Q: What is the target, and what is its binding site like?

A: It is a DUF4377 domain-containing protein from Nannocystis exedens, and the sequence may cover just one domain. The site spans strands and loops, mixing nonpolar side chains with polar and charged ones, many of them acidic.

Q: The target sequence is: MRPRSKPRATSLLVLCLTVLAPACGPKEAQEVVVASRRSPCVGAFPMLCLRYSEDGGEFETTYNYFEGFTHRWGVETRLRYHVEPVADPGADQSDERWIADEIVSEEHDPVGTRYTLGFSNDSPDSGWFVPSGDRLLMLDTEVDCAPELCADVLQRIADGTPFSATFELTADEDVPLRLLSLADK

The starting design, a 66-residue minibinder, is: MEEELKVVEEILKDENFKVVFAHAKENNKTQLIRIIAESDGKTYAAMALFKDGELVSLQMPKELKN

Here is the predicted structure of the unmutated complex.
Amino acid sequence: MRPRSKPRATSLLVLCLTVLAPACGPKEAQEVVVASRRSPCVGAFPMLCLRYSEDGGEFETTYNYFEGFTHRWGVETRLRYHVEPVADPGADQSDERWIADEIVSEEHDPVGTRYTLGFSNDSPDSGWFVPSGDRLLMLDTEVDCAPELCADVLQRIADGTPFSATFELTADEDVPLRLLSLADK
Amino acid sequence: MEEELKVVEEILKDENFKVVFAHAKENNKTQLIRIIAESDGKTYAAMALFKDGELVSLQMPKELKN
């Protein structure tokens, strides 16, 4: 029992009974394009955040996720979704649920497409990367790397220094990224 | 999913944290579990990572500031 009302519960029921418009039928599902890559971001701990675009606009990063949708590196997805409010959100829970209704289309990046990710990495032994056999596990993502690059990443994680990493998309869904290079940030 | 969460609950219980909420995402044989826990009247976040059913990483609970 933890009633958590938001103090600025602005009245959210925007009764945008749009002027002179006919009564709206069921709300149309909103549509977004979910980017083929994710971006490192930090909430309470390291995350790989989705990026999305509305109406052909610029991609934005979100800490939220779409229920029923699983992101895959290299796959750009046009997605219909709707929003349901959460009446009594818990700690670290959004007051909205974004629910995937339909995958409208998918576009695949070519194998070899490069992604450069920046890691703030401002405390030692963050959980961004852990060893996984001869590879690395970057949160939920398996990453192939040459031994000296794997070791370099793990050293930077141990030291807690910011860095950027450039990956390429592989053909292997089980190991979707290969680490190509690291740079100071 | 229930078994992975149980493992994490026991580990955190031994560290005097009580799990009050968890959300898991599965992706290609990995499970990333986001956890809210309580200890001594404070609320904490933690994250566990499983691969092939084995715990490979547990981020120590970090106090949430509200």

Where do the results come from?

A: All structures and binding outcomes here are computed predictions, not measurements. Each mutant carries one or more swaps in the binder and is compared with the working design, the best so far.

Q: What happens with Glu26→Gly in strand 1 and Ala45→Phe in strand 3?

A: This mutant scores below the starting design and is set aside. Binder Ala45 rests against target Phe45, while Glu26 only grazes target Thr70. The mutant cannot be placed reliably on the target. The added ring may crowd the interface, or glycine may loosen the strand, but neither swap is isolated.

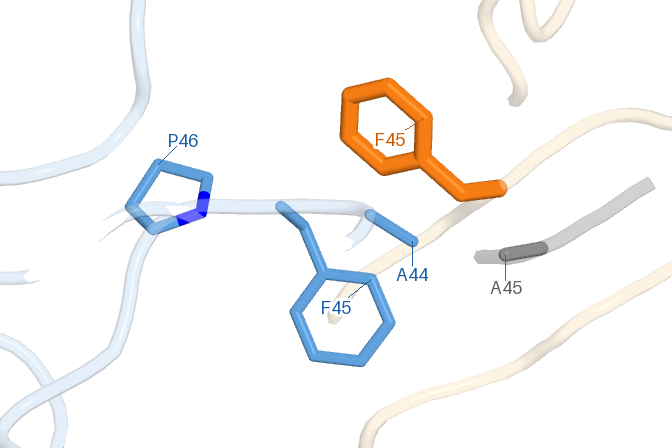
Binder Ala45→Phe beside target Ala44, Phe45 and Pro46, with the old side chain gray, the new one orange and target residues blue. Each close-up shows one of several predicted models, with close polar atoms joined by dashes; the text goes by what most predictions agree on, which may be fewer bonds.

Q: And Arg34→Glu in strand 2?

A: It is predicted to be advantageous and enters the working design. Arginine lies against target Met47 and forms a salt bridge with target Asp92; glutamate leans on target Phe45 instead. Binder Ala45 and Leu64 also gain contact with target Ala44, and binder Lys51 with target Leu137. A better overall fit may outweigh the lost salt bridge.

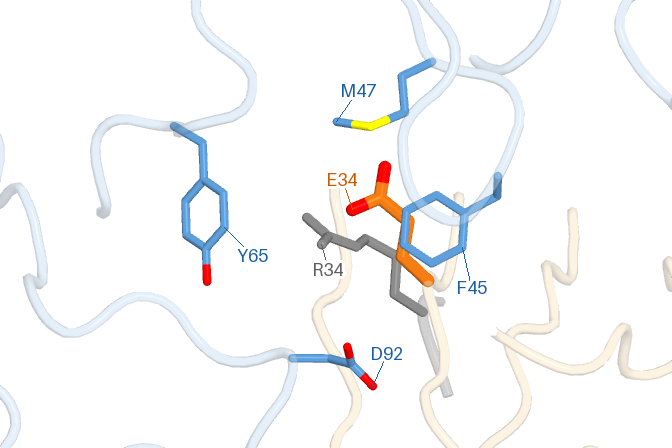
Binder Arg34→Glu with target Phe45, Met47, Tyr65 and Asp92.

Q: How about Ile36→Val in strand 2 with Leu49→Tyr in strand 3?

A: The pair scores far below the working design and is dropped. Ile36 brushes target Ala44 and Phe45, and Leu49 nestles against target Leu137 and Leu139. No dependable arrangement emerges for the mutant. Tyrosine may be too large and polar for that leucine patch, though valine could contribute.

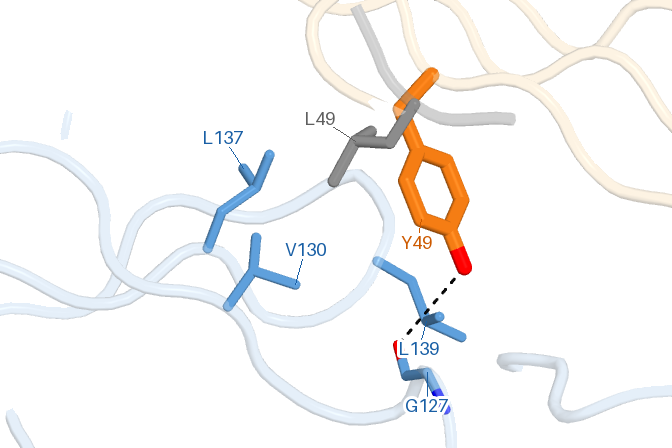
Binder Leu49→Tyr with target Gly127, Val130, Leu137 and Leu139.

Q: What does the loop swap Lys29→Asp do?

A: It is predicted to be severely damaging, so lysine stays. Lys29 forms a salt bridge with target Asp174, whereas the mutant's placement is uncertain. Aspartate probably turns that attraction into repulsion.

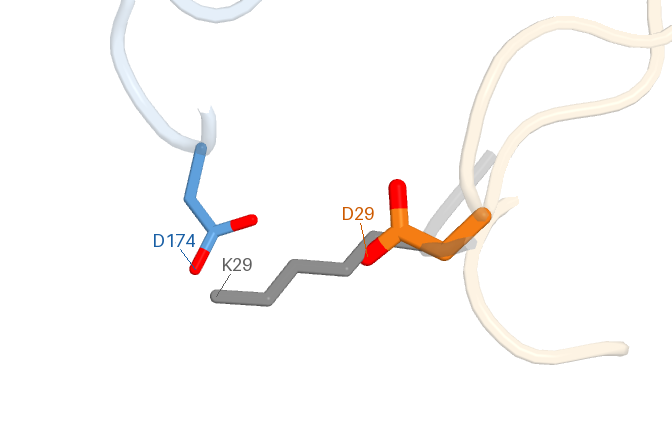
Binder Lys29→Asp with target Asp174.

Q: And next door, Asn28→His?

A: It scores about level with the working design and is not adopted. Asparagine just reaches target Asp174, while histidine makes a hydrogen bond to it. Competition from water may leave that bond worth little.

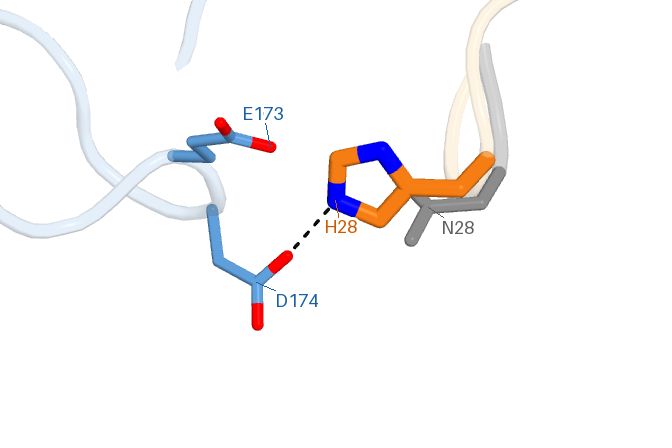
Binder Asn28→His with target Glu173 and Asp174.

Q: What about Ile36→Leu in strand 2?

A: The swap is predicted to be tolerated, without real gain, so isoleucine remains. Light contacts with target Ala44 and Phe45 become light contacts with target Phe45, Ala91 and Asp92. Either nonpolar shape seems to fit.

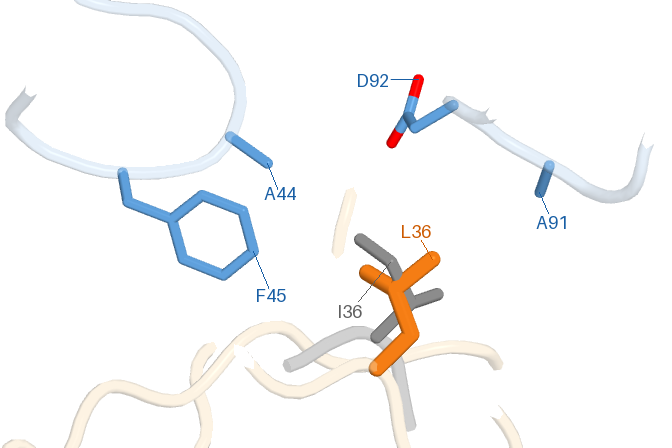
Binder Ile36→Leu with target Ala44, Phe45, Ala91 and Asp92.

Q: How does Thr43→Arg in strand 3 fare?

A: It scores above the working design and is carried forward. Threonine has no lasting target contact, but the longer arginine skims target Ala91 and Asp92. Its positive charge plausibly suits the aspartate. Elsewhere, binder Ser57 settles against target Val130.

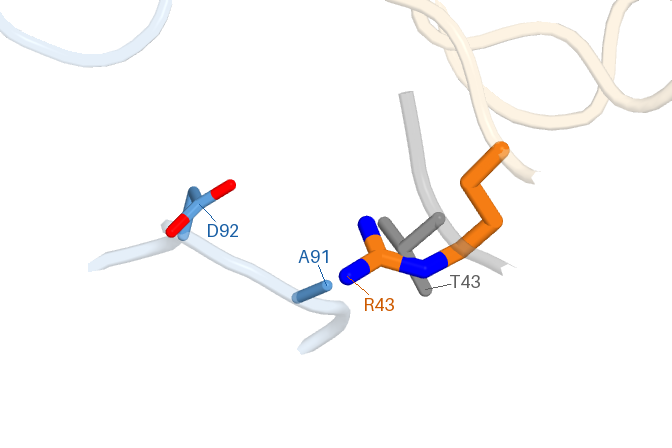
Binder Thr43→Arg with target Ala91 and Asp92.

Q: What comes of Leu32→Thr in strand 2 with Lys62→Phe in a loop?

A: Together they are predicted to be highly damaging, and neither is kept. Leu32 lightly touches target Leu139 and Asp140, and Lys62 hydrogen-bonds to target Ser123. The mutant has no trustworthy placement. Phenylalanine's side chain cannot make that bond, and threonine offers less nonpolar surface; either could matter.

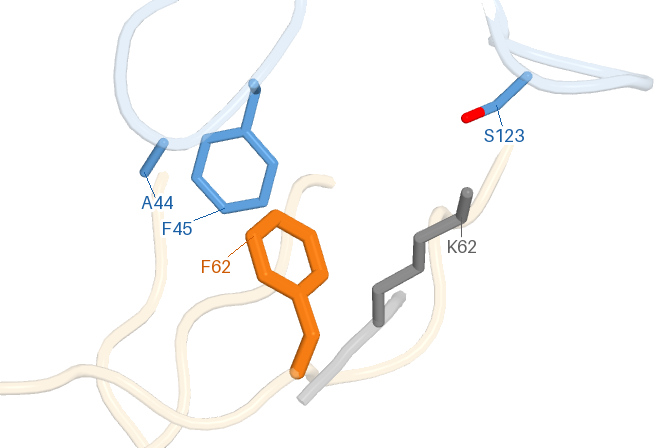
Binder Lys62→Phe with target Ala44, Phe45 and Ser123.

Q: And the loop swap Leu64→Val?

A: This one scores below the working design, which keeps leucine. Leu64 sits snugly on target Ala44, while valine only grazes target Ala44 and Asp92. Binder Ser57 also loses its packing against target Val130. Valine appears too short here.

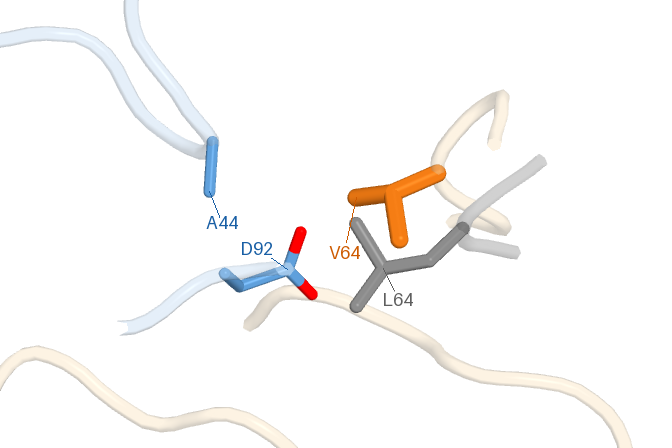
Binder Leu64→Val with target Ala44 and Asp92.

Q: What about Ile35→Trp in strand 2 and Ala46→Ile in strand 3?

A: The mutant scores far below the working design and is discarded. Both original residues make only glancing contact with target Phe45, and no reliable complex is predicted afterwards. Such faint contacts explain little, though two bulkier side chains might disturb the binder's own fold.

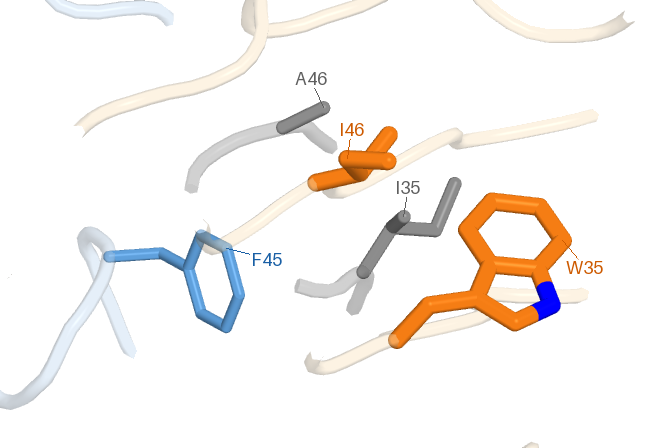
Binder Ile35→Trp and Ala46→Ile with target Phe45.

Q: How do Thr30→Ile in strand 2 and Met47→Ile in strand 3 do?

A: The combination is predicted to be advantageous, and both join the working design. Ile30 presses against target Leu137 and Asp140, which threonine hardly reaches. Binder residue 47 keeps its contact with target Pro46 and trades target Leu139 for Phe45. Binder Leu32 now packs against target Leu139, and binder Lys62 hydrogen-bonds to the target backbone at Pro124 and Asp125. Isoleucine is nonpolar and suits strands, which may improve the fit, but the credit belongs to the pair.

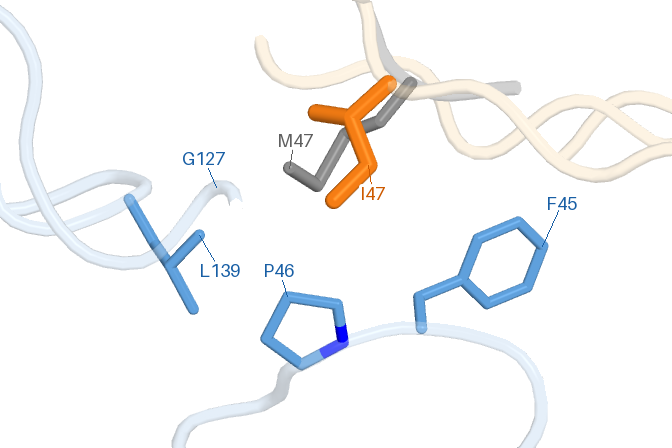
Binder Met47→Ile with target Phe45, Pro46, Gly127 and Leu139.

Q: And Leu32→Ser in strand 2 with Gln59→Leu in a loop?

A: They score far below the working design and are left out. Leu32 lies against target Leu139 and Asp140, whereas serine holds no steady contact. Gln59 brushes target Asp125, Ser126 and Gly127; leucine sits more firmly on target Pro46, Ser126 and Gly127. Binder Asn27 gains a hydrogen bond to target Asp140, but binder Ile47 loses its packing on target Phe45 and Pro46, and binder Lys62 its bond to target Pro124. The new contacts apparently cannot repay those losses.

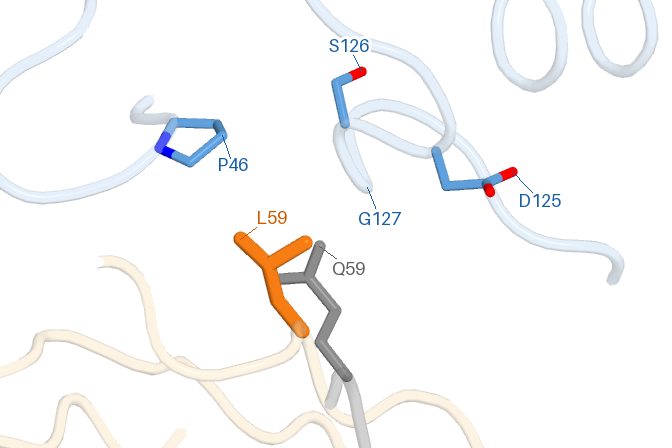
Binder Gln59→Leu with target Pro46, Asp125, Ser126 and Gly127.

Q: What happens with His23→Arg and Asn27→Val in strand 1, plus Gln59→Thr and Met60→Thr in a loop?

A: This mutant scores above the working design and replaces it. Arg23 rests on target Tyr65, as histidine does. Val27 retains asparagine's contact with target Asp140 and adds target Thr70. Thr59 grazes only target Gly127, and binder position 60 has no stable contact before or after. Binder Glu34 gains a hydrogen bond to target Tyr65, and binder Lys25 a salt bridge with target Asp140, despite nearing the positive target Arg38. Closer seating of strand 1 may explain the gain, though no swap is isolated.

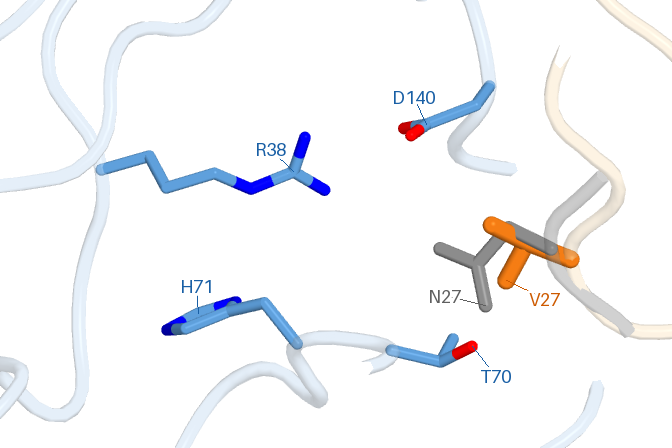
Binder Asn27→Val with target Arg38, Thr70, His71 and Asp140.

Q: What does Ile33→Leu in strand 2 do?

A: It scores much the same as the working design and is not taken up. Neither side chain steadily touches the target, which probably explains why so little changes.

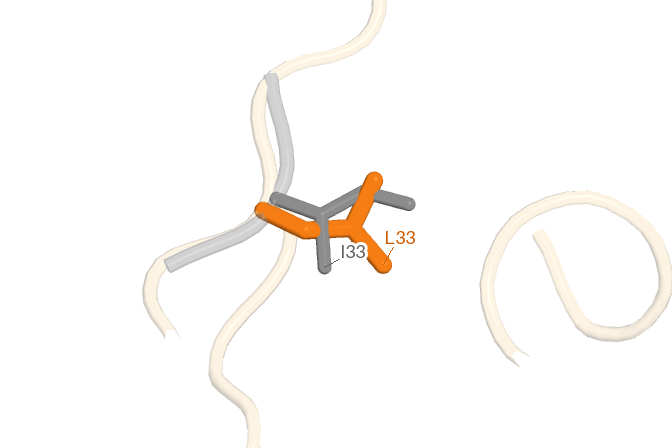
Binder Ile33→Leu, with no target residue near enough to draw.

Q: How about Phe21→Tyr, Ile30→Leu, Arg43→Lys and Lys51→Glu, across strands 1 to 3?

A: The set is predicted to be very damaging and is dropped. Phe21 lies on target Gln93, Ile30 on target Leu137 and Asp140, and Arg43 forms a salt bridge with target Asp92. Lys51 hydrogen-bonds to target Ser132 and pairs with target Glu142, close to target Arg135. The mutant cannot be positioned with confidence. Reversing the charge beside target Glu142 is a plausible cause, but the three milder swaps may share the blame.

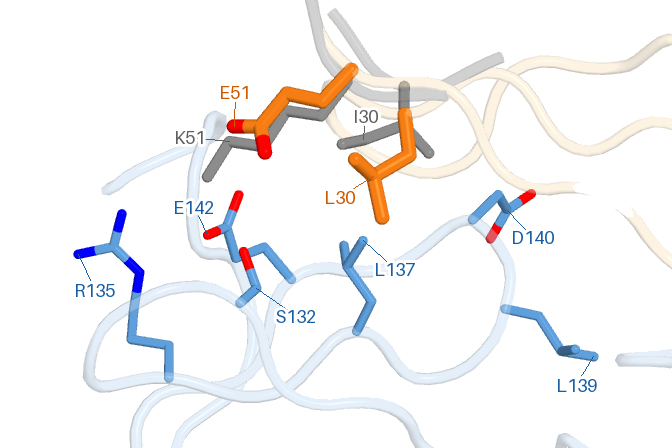
Binder Ile30→Leu and Lys51→Glu, laid onto the earlier design's pose, with target Ser132, Arg135, Leu137, Leu139, Asp140 and Glu142.

Q: And Lys13→Ala in helix 1 with Ser57→His in strand 4?

A: They are predicted to be tolerated, scoring about level, and are not retained. Binder position 13 has no steady target contact either way. His57 keeps serine's contact with target Val130 and hydrogen-bonds to target Asp125. Binder Thr60 also bonds to that aspartate, and binder Lys62 gains a salt bridge with target Asp122. The contacts do not explain why no benefit follows.

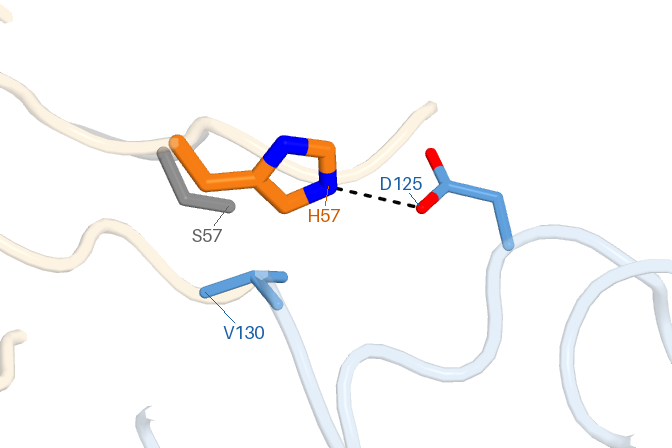
Binder Ser57→His with target Asp125 and Val130.

Q: Which design is best overall?

A: The one carrying His23→Arg, Asn27→Val, Thr30→Ile, Arg34→Glu, Thr43→Arg, Met47→Ile, Gln59→Thr and Met60→Thr. It scores far above the start, and its interface is predicted with confidence. Its sequence is: MEEELKVVEEILKDENFKVVFARAKEVNKIQLIEIIAESDGKRYAAIALFKDGELVSLTTPKELKN

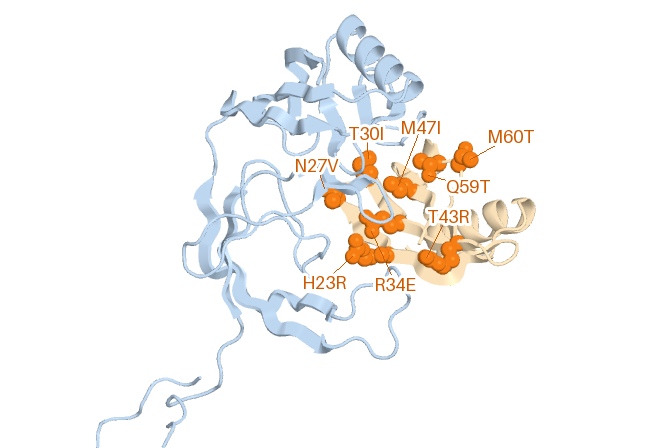
The whole final complex, with the target pale blue, the binder pale orange and side chains that differ from the start as orange spheres.

Q: What does this target want from a binder?

A: The predictions favor a nonpolar strand face covering two patches. Binder Ile30, Leu32 and Leu49 cover target Leu137 and Leu139, while binder Ile36, Ala45 and Ile47, helped by Leu64 in a loop, meet target Ala44, Phe45 and Pro46. Along strand 1, binder Phe21, Arg23 and Val27 extend the packing to target Gln93, Tyr65 and Thr70.

Around this core, they favor positive side chains at binder positions 25, 29, 43 and 51, near the target's acidic residues, and a hydrogen-bond donor at 62. Charge alone is an incomplete guide, since binder position 34 prefers glutamate to arginine.

They disfavor aspartate at binder position 29 and the shorter valine at 64. Combined swaps suggest, less firmly, avoiding small polar residues at 32, extra bulk at 35, 45, 46 and 49, and a negative charge at 51. Extra hydrogen bonds alone need not improve predicted binding, so the nonpolar packing is worth preserving first.